The target is a response regulator receiver domain-containing protein from Chitinophaga.

Target sequence: MKKKILIVEDEFIVAEDIQLTLQRAGYEVTDIAISVPAAIQSINDRLPELVLLDIFLQGPESGLELGKELDSRAIPFIYLTANNNPQIQAAARRTNPKAFMAKPFRDKDLLANVQRALLAP

Starting nanobody, numbered sequentially along the chain: QVQLVESGGGLVQAGGSLRLSCAASGSTSIFPFMGWYRQAPGKQRDFLAVIHIDGSTRYADSVKGRFTISRDNAKNTAYLQMNSLKVEDTAVYYCAAYTGSYGGKVYWGQGTQVTVSS

Computed backbone of the complex, before any changes:
């Protein structure tokens, strides 16, 4: 059974790169969601085993809001971020992500973090 | 210096067709990803389509079946064929080119206006 991954990223061209990388490695991508409401709807439609989410999404609220929701549902997730703001990173850590990945990142680093997040309890 | 130049925009009647081109220059490599976005007045920039160097594509639901992205790798150029145009397709259309995950940089064109009249 392929492990199911949701991508939450509002830059579709970047999200497509991530999707192709994951698919080539044998994962299923359930959706690419561009906003927090779209991500929540997608999760309700098909429960993923891991979520990759950008802290900074278009719209009124950040990926931190989604991170809190994922934590409350015990859904594993990894933050993707270009932001080094310590206050934002501290808030993000309180949502119990499996990892942070700084943009830009390499395919092999993405795959290693995904594999580890899916194996860890 | 990478430059993306869009062309082919203009005024067209509803139901009509238009073909946009995006020529990339200033790069010694063919971009792994090229794509199209648009921005209507007062709205955020919306994704439309992306094409990988291997020819695989992805479309936004709002344009699926009406728009077709293609590319000519030898010319480092992407195209957007837009059919069955609607007034709500009126926007500035932007080309994007992306170097891939190890480089992570997205380049943008200046945009070309598309106006669809009823």
């Amino acid at each position: 059974m392929k492990k199911k991954i949701l991508i939450v990223e509002d830059e579709f061209i970047v999200a497509e790169d991530i999707q192709l990388t994951l698919q080539r490695a044998g994962y299923e991508v359930t959706d690419i969601a561009i906003s927090v409401p779209a991500a929540i709807q997608s999760i309700n439609d098909r429960l993923p085993e891991l979520v990759l989410l950008d802290i900074f999404l278009q719209g009124p609220e950040s990926g931190l809001e989604l991170g809190k929701e994922l934590d409350s549902r015990a859904i594993p997730f990894i933050y993707l971020t270009a932001n080094n703001n310590p206050q934002i990173q501290a808030a993000a850590r309180r949502t119990n992500p499996k990892a942070f990945m700084a943009k830009p990142f390499r395919d092999k680093d993405l795959l290693a973090n995904v594999q580890r997040a899916l194996l860890a309890p | 210096q990478v430059q993306l130049v869009e062309s082919g925009g203009g005024l067209v009647q509803a139901g009509g067709s238009l073909r946009l081109s995006c020529a990339a220059s200033g790069s010694t490599s063919i971009f792994p990803f090229m794509g199209w976005y648009r921005q209507a007045p007062g709205k955020q920039r919306d994704f439309l389509a992306v094409i990988h160097i291997d020819g695989s594509t992805r479309y936004a639901d709002s344009v699926k079946g009406r728009f077709t992205i293609s590319r000519d790798n030898a010319k480092n150029t992407a195209y957007l064929q837009m059919n069955s145009l609607k007034v709500e397709d009126t926007a500035v259309y932007y080309c994007a080119a992306y170097t891939g995950s190890y480089g992570g940089k997205v380049y943008w064109g200046q945009g070309t206006q598309v106006t669809v009249s009823s």

All structures and binding effects described here are computed rather than measured.

## Mutant 1

Problem: Where does F33K/G35R/Y98F/G104E land relative to the starting design?

Solution: Below it in predicted binding. In the starting binder, F33 of CDR1 rests on the target's helical I13, E16, D17 and L20, while Y98 of CDR3 covers target I13, V14 and D17 and hydrogen-bonds to D17. The mutant removes one ring and the other's hydroxyl, and puts charges on two glycines that graze the target. It has no reliable pose, and no single change can be blamed.

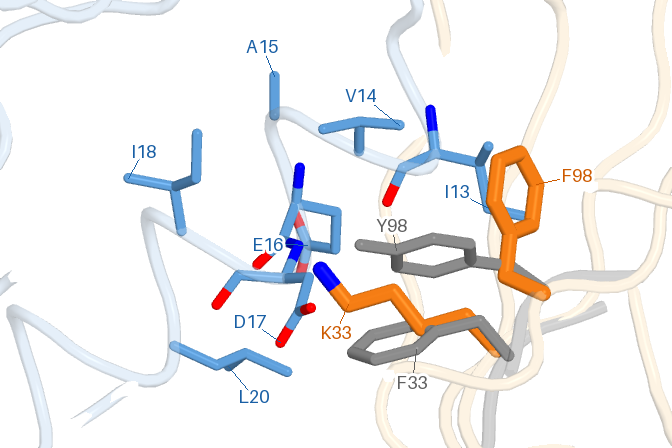
F33K and Y98F, laid onto the earlier pose near target I13, D17 and L20, with old side chains gray, new ones orange and target residues blue. Each close-up shows one of several predicted models, with close polar atoms joined by dashes; a bond that most other predictions lack is treated as absent in the text.

## Mutant 2

Problem: Is T99G expected to bind less well than the running best?

Solution: Yes, less well. Binder T99 makes no lasting target contact, so contacts do not explain why the pose becomes uncertain. Glycine may make CDR3 too flexible.

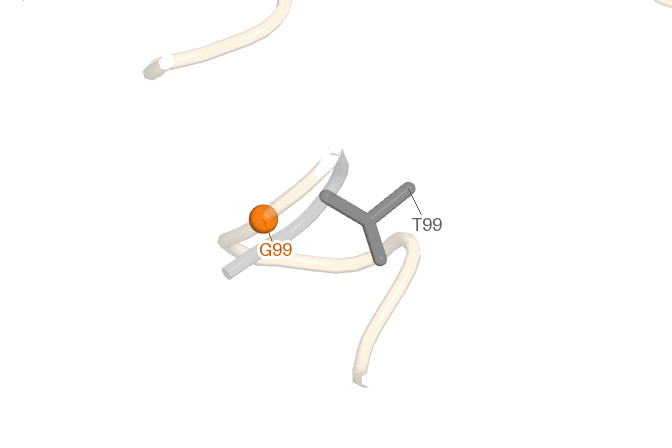
T99G laid onto the earlier pose, with no target residue close enough to draw.

## Mutant 3

Problem: How would you describe the predicted impact of R58Q on binding?

Solution: Positive, most likely. In the binder's CDR2, arginine and glutamine both lie against target E16. The arginine forms no salt bridge there, so a shorter, neutral side chain may serve equally well, though the contacts leave the gain unexplained. R58Q becomes the running best.

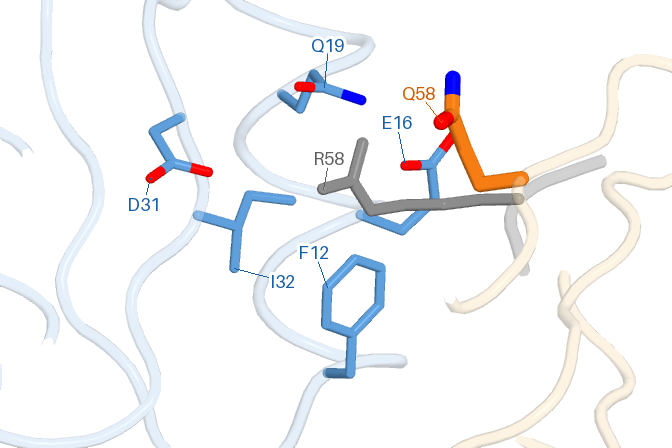
R58Q near target F12, E16 and Q19.

## Mutant 4

Problem: Does F33K/D54Q/Y98W/S101M reduce the binder's predicted affinity?

Solution: Yes, it seems to fall sharply. Both rings on the target helix are replaced, and binder D54 gives up the charge that pairs with target R24. Binder S101, whose backbone hydrogen-bonds to target D17, also grows much larger. With no dependable pose, these effects cannot be separated.

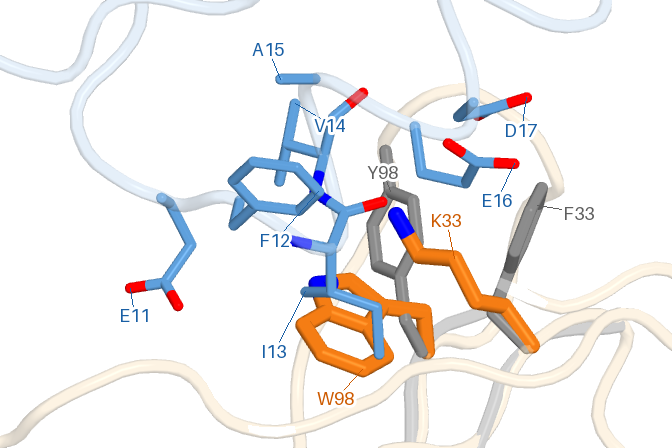
F33K and Y98W laid onto the earlier pose near target I13, V14, E16 and D17.

## Mutant 5

Problem: Predict the consequence of F33H/D54A/Y98D/S101N for target engagement.

Solution: Probably much weaker engagement. The model cannot place this binder with confidence. Aspartate at binder position 98 would bring a negative charge to target D17 and uncover the hydrophobic I13 and V14. That is a plausible cause, but the accompanying changes may contribute.

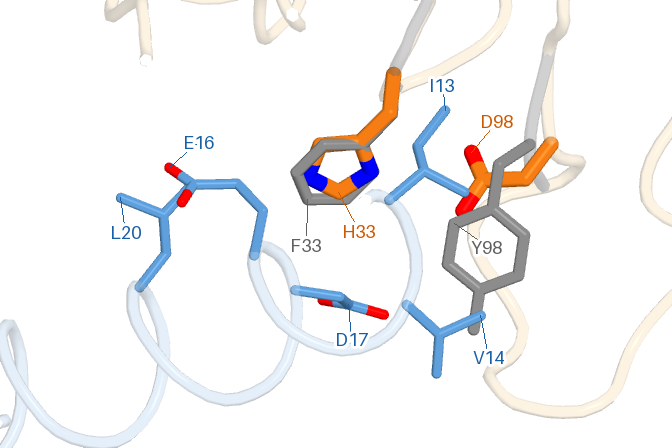
F33H and Y98D laid onto the earlier pose near target I13, V14, D17 and L20.

## Mutant 6

Problem: What's the computed binding verdict on F33Y?

Solution: Unfavorable: weaker binding is predicted. Binder F33 sits against target I13, E16, D17 and L20, and adding only a hydroxyl leaves the pose unsettled. A buried hydroxyl needs room and a hydrogen-bond partner, which the present arrangement may not offer.

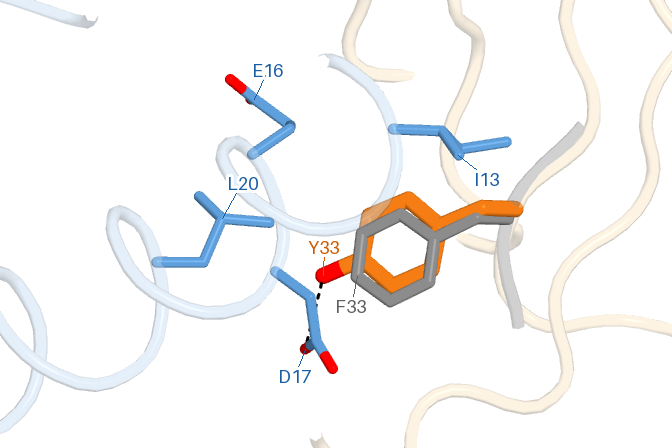
F33Y beside target I13, E16, D17 and L20.

## Mutant 7

Problem: Where does G100I land relative to the running best?

Solution: Far below it in predicted binding. Binder G100 only brushes target D17, and no convincing pose emerges with isoleucine. A branched side chain may crowd the helix or forbid a CDR3 bend that glycine allows.

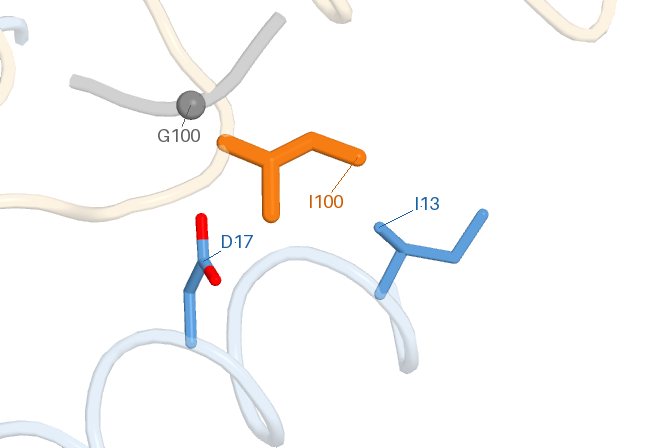
G100I near target I13 and D17.

## Mutant 8

Problem: Is Y102F expected to bind less well than the running best?

Solution: Yes, less well. Binder Y102 nestles against target I18 and F105. Phenylalanine should suit such hydrophobic neighbors, yet the pose becomes doubtful. The tyrosine has no hydrogen bond to the target to lose, so its contacts do not account for the decline.

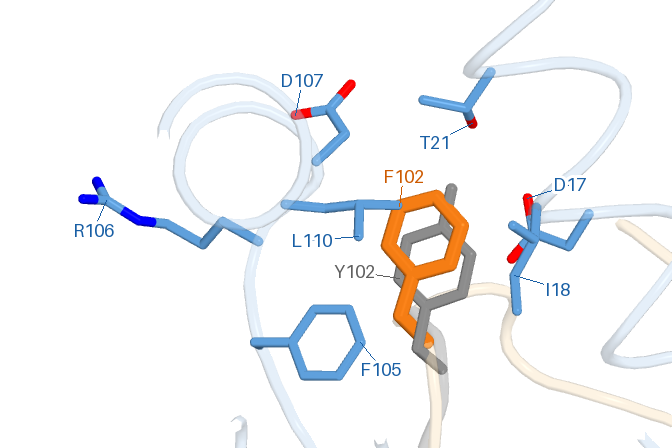
Y102F near target I18, T21 and F105.

## Mutant 9

Problem: How would you describe the predicted impact of F33H/H52W/Y98V/Y102D on binding?

Solution: Strongly negative, most likely. Binder H52, which touches target L20, becomes bulkier, while the rings at binder positions 33, 98 and 102 give way to smaller side chains. Lost hydrophobic packing is a reasonable guess, but there is no trustworthy pose to check it against.

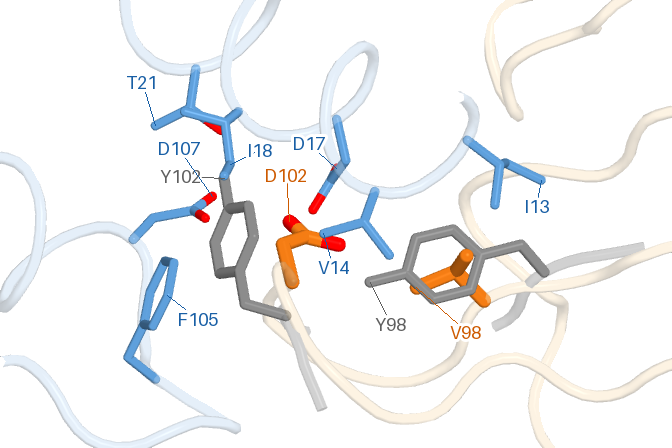
Y102D and Y98V near target I13, V14, D17, I18 and F105.

## Mutant 10

Problem: Does D54Y reduce the binder's predicted affinity?

Solution: Yes, it seems to decrease. Binder D54 in CDR2 forms a salt bridge with target R24, which a neutral tyrosine cannot reproduce. The mutant's placement is uncertain, and either the missing charge or the added bulk could be responsible.

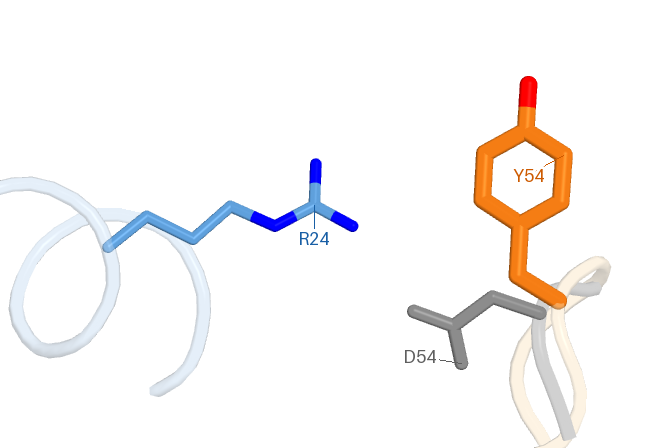
D54Y beside target R24.

## Mutant 11

Problem: Predict the consequence of H52E/Y98D/Y102V/G103V for target engagement.

Solution: Probably much weaker engagement. The binder gains acidic residues facing target L20 and D17, loses its ring against target I18 and F105, and adds bulk near target P104. More negative charge beside an acidic helix may hurt, though no clear pose emerges and no change is isolated.

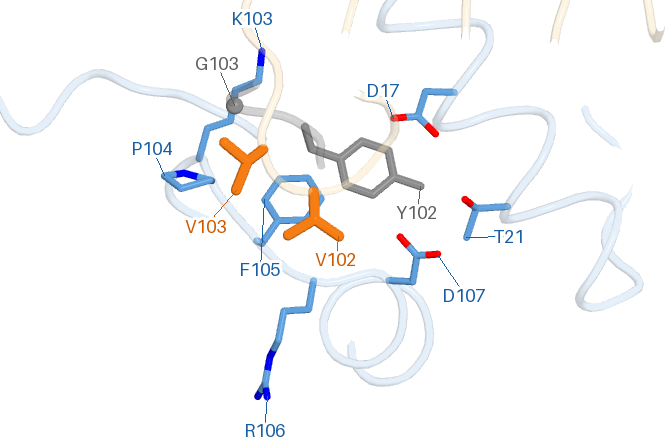
Y102V and G103V laid onto the earlier pose near target D17, P104 and F105.

## Mutant 12

Problem: What's the computed binding verdict on F33I?

Solution: Unfavorable: much weaker binding is predicted, with no secure pose. Isoleucine keeps binder position 33 hydrophobic but lacks a broad, flat face to lay across target I13, E16, D17 and L20. Aromatic shape therefore seems to matter here.

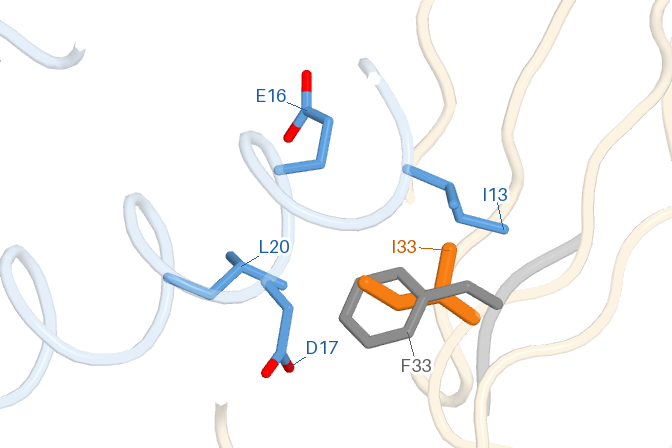
F33I beside target I13, E16, D17 and L20.

## Mutant 13

Problem: Where does G103E land relative to the running best?

Solution: Far above it in predicted binding. Like the glycine, binder E103 hardly reaches target P104, but its CDR3 neighbors shift. Binder Y102 stops packing against target I18 and F105, while binder S101 now packs against F105 and hydrogen-bonds to its backbone. The glutamate probably helps indirectly, by favoring a loop shape that pairs with the target's loop. G103E joins R58Q in the running best.

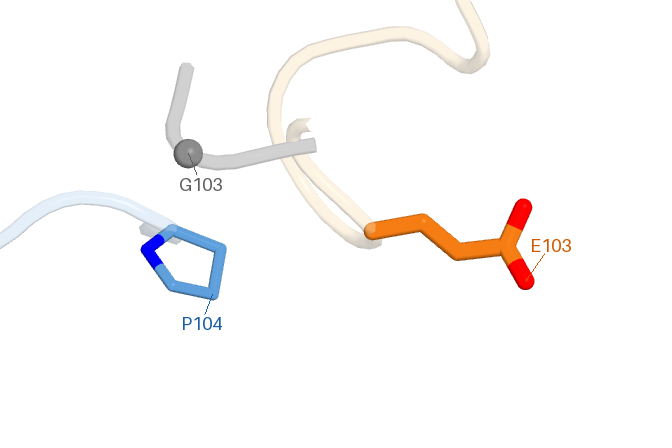
G103E near target P104, with the old binder laid onto the new pose.

## Mutant 14

Problem: Is G104T expected to bind less well than the running best?

Solution: Yes, far less well. Binder G104 skims target P104, whereas threonine presses on target A82 and K103. Binder Y102 moves onto target D17 and I18, and binder S101 loses its packing and hydrogen bonds with target F105. The new contacts apparently cannot make up for that lost pairing.

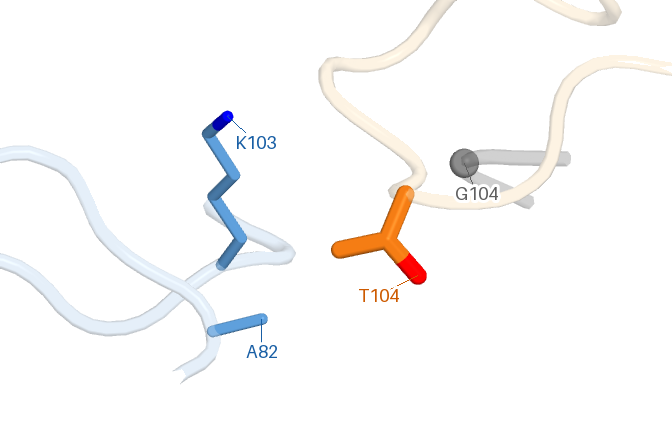
G104T near target A82 and K103, with the old binder laid onto the new pose.

## Mutant 15

Problem: How would you describe the predicted impact of G35S/Y98W/S101Y/V106A on binding?

Solution: Strongly negative, most likely. Binder S101 hydrogen-bonds to target D17, F105 and D107, in a space where tyrosine may not fit. The changes at binder positions 35, 98 and 106 all alter the surface around target I13. The resulting pose is too uncertain to apportion the loss.

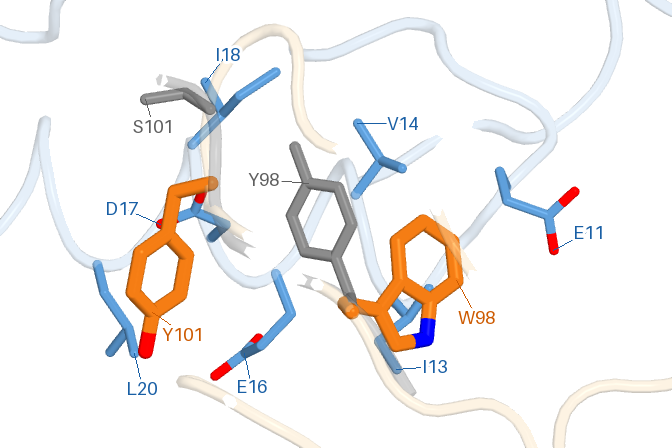
S101Y and Y98W laid onto the earlier pose near target I13, V14, D17 and I18.

## Mutant 16

Problem: Does P32K/F33Y/V50S/Y102V reduce the binder's predicted affinity?

Solution: No, it seems to increase. Binder K32 forms a salt bridge with target D17, where proline had no stable contact. Binder Y33 lets go of target L20 but hydrogen-bonds to D17, and binder S50 stays on target I13 while trading packing for a hydrogen bond to E16. Binder V102 loses the tyrosine's contact with target R106 but keeps its backbone hydrogen bond to F105. Also lost are binder H52's contact with target L20, V106's with I13, and S101's backbone bond to D17.

Complementing the acidic helix plausibly outweighs these losses. F33Y alone hurt an earlier design, so its effect may depend on its surroundings, and no single change can take the credit. The whole set is kept.

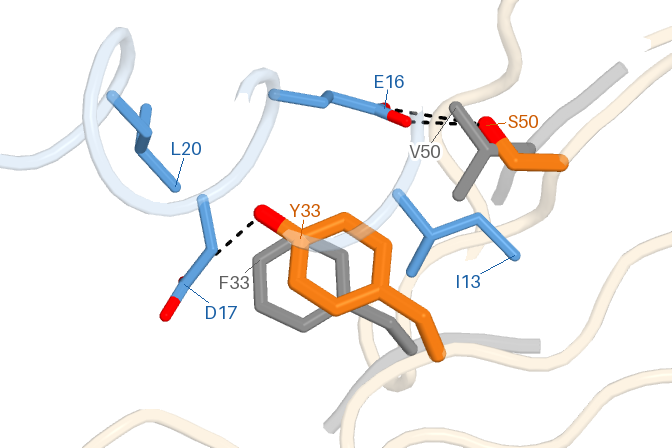
F33Y and V50S beside target I13, E16, D17 and L20.

## What the target wants

The best design overall carries P32K/F33Y/V50S/R58Q/Y102V/G103E. It has a confidently modelled interface and is predicted to bind far better than the start.

Final sequence: QVQLVESGGGLVQAGGSLRLSCAASGSTSIFKYMGWYRQAPGKQRDFLASIHIDGSTQYADSVKGRFTISRDNAKNTAYLQMNSLKVEDTAVYYCAAYTGSVEGKVYWGQGTQVTVSS

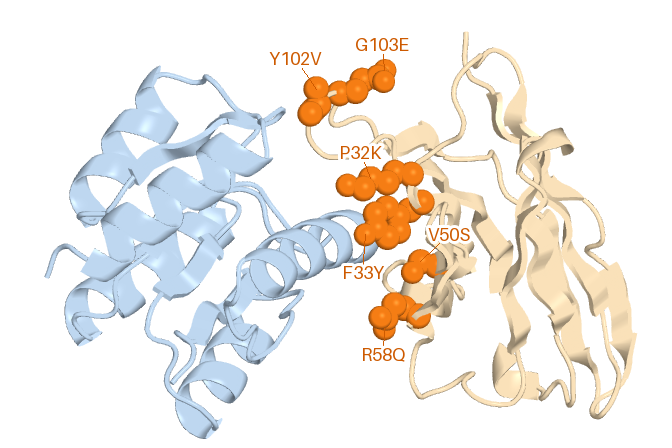
The final complex, with the target pale blue, the binder pale orange and the changed side chains as orange spheres.

The predictions favor covering the target's hydrophobic F12, I13 and V14 with aromatic rings, here the binder's Y33, Y37, F47 and Y98, with binder W108 against target E11. For the neighboring acidic E16 and D17, they favor positive charge and hydrogen-bond donors, supplied together by binder K32, Y33 and S50, with neutral Q58 alongside.

At the target's F105, they favor backbone pairing with binder positions 101 and 102. A small serine at 101 also reaches target D107, and glutamate at 103 appears to support this loop shape.

The predictions argue against replacing the ring at binder position 33 with an aliphatic side chain, putting branched residues at glycines 100 and 104, or swapping T99 for glycine or D54 for tyrosine. Replacing Y98, especially with an acid, also looks risky, although that evidence comes only from combined changes.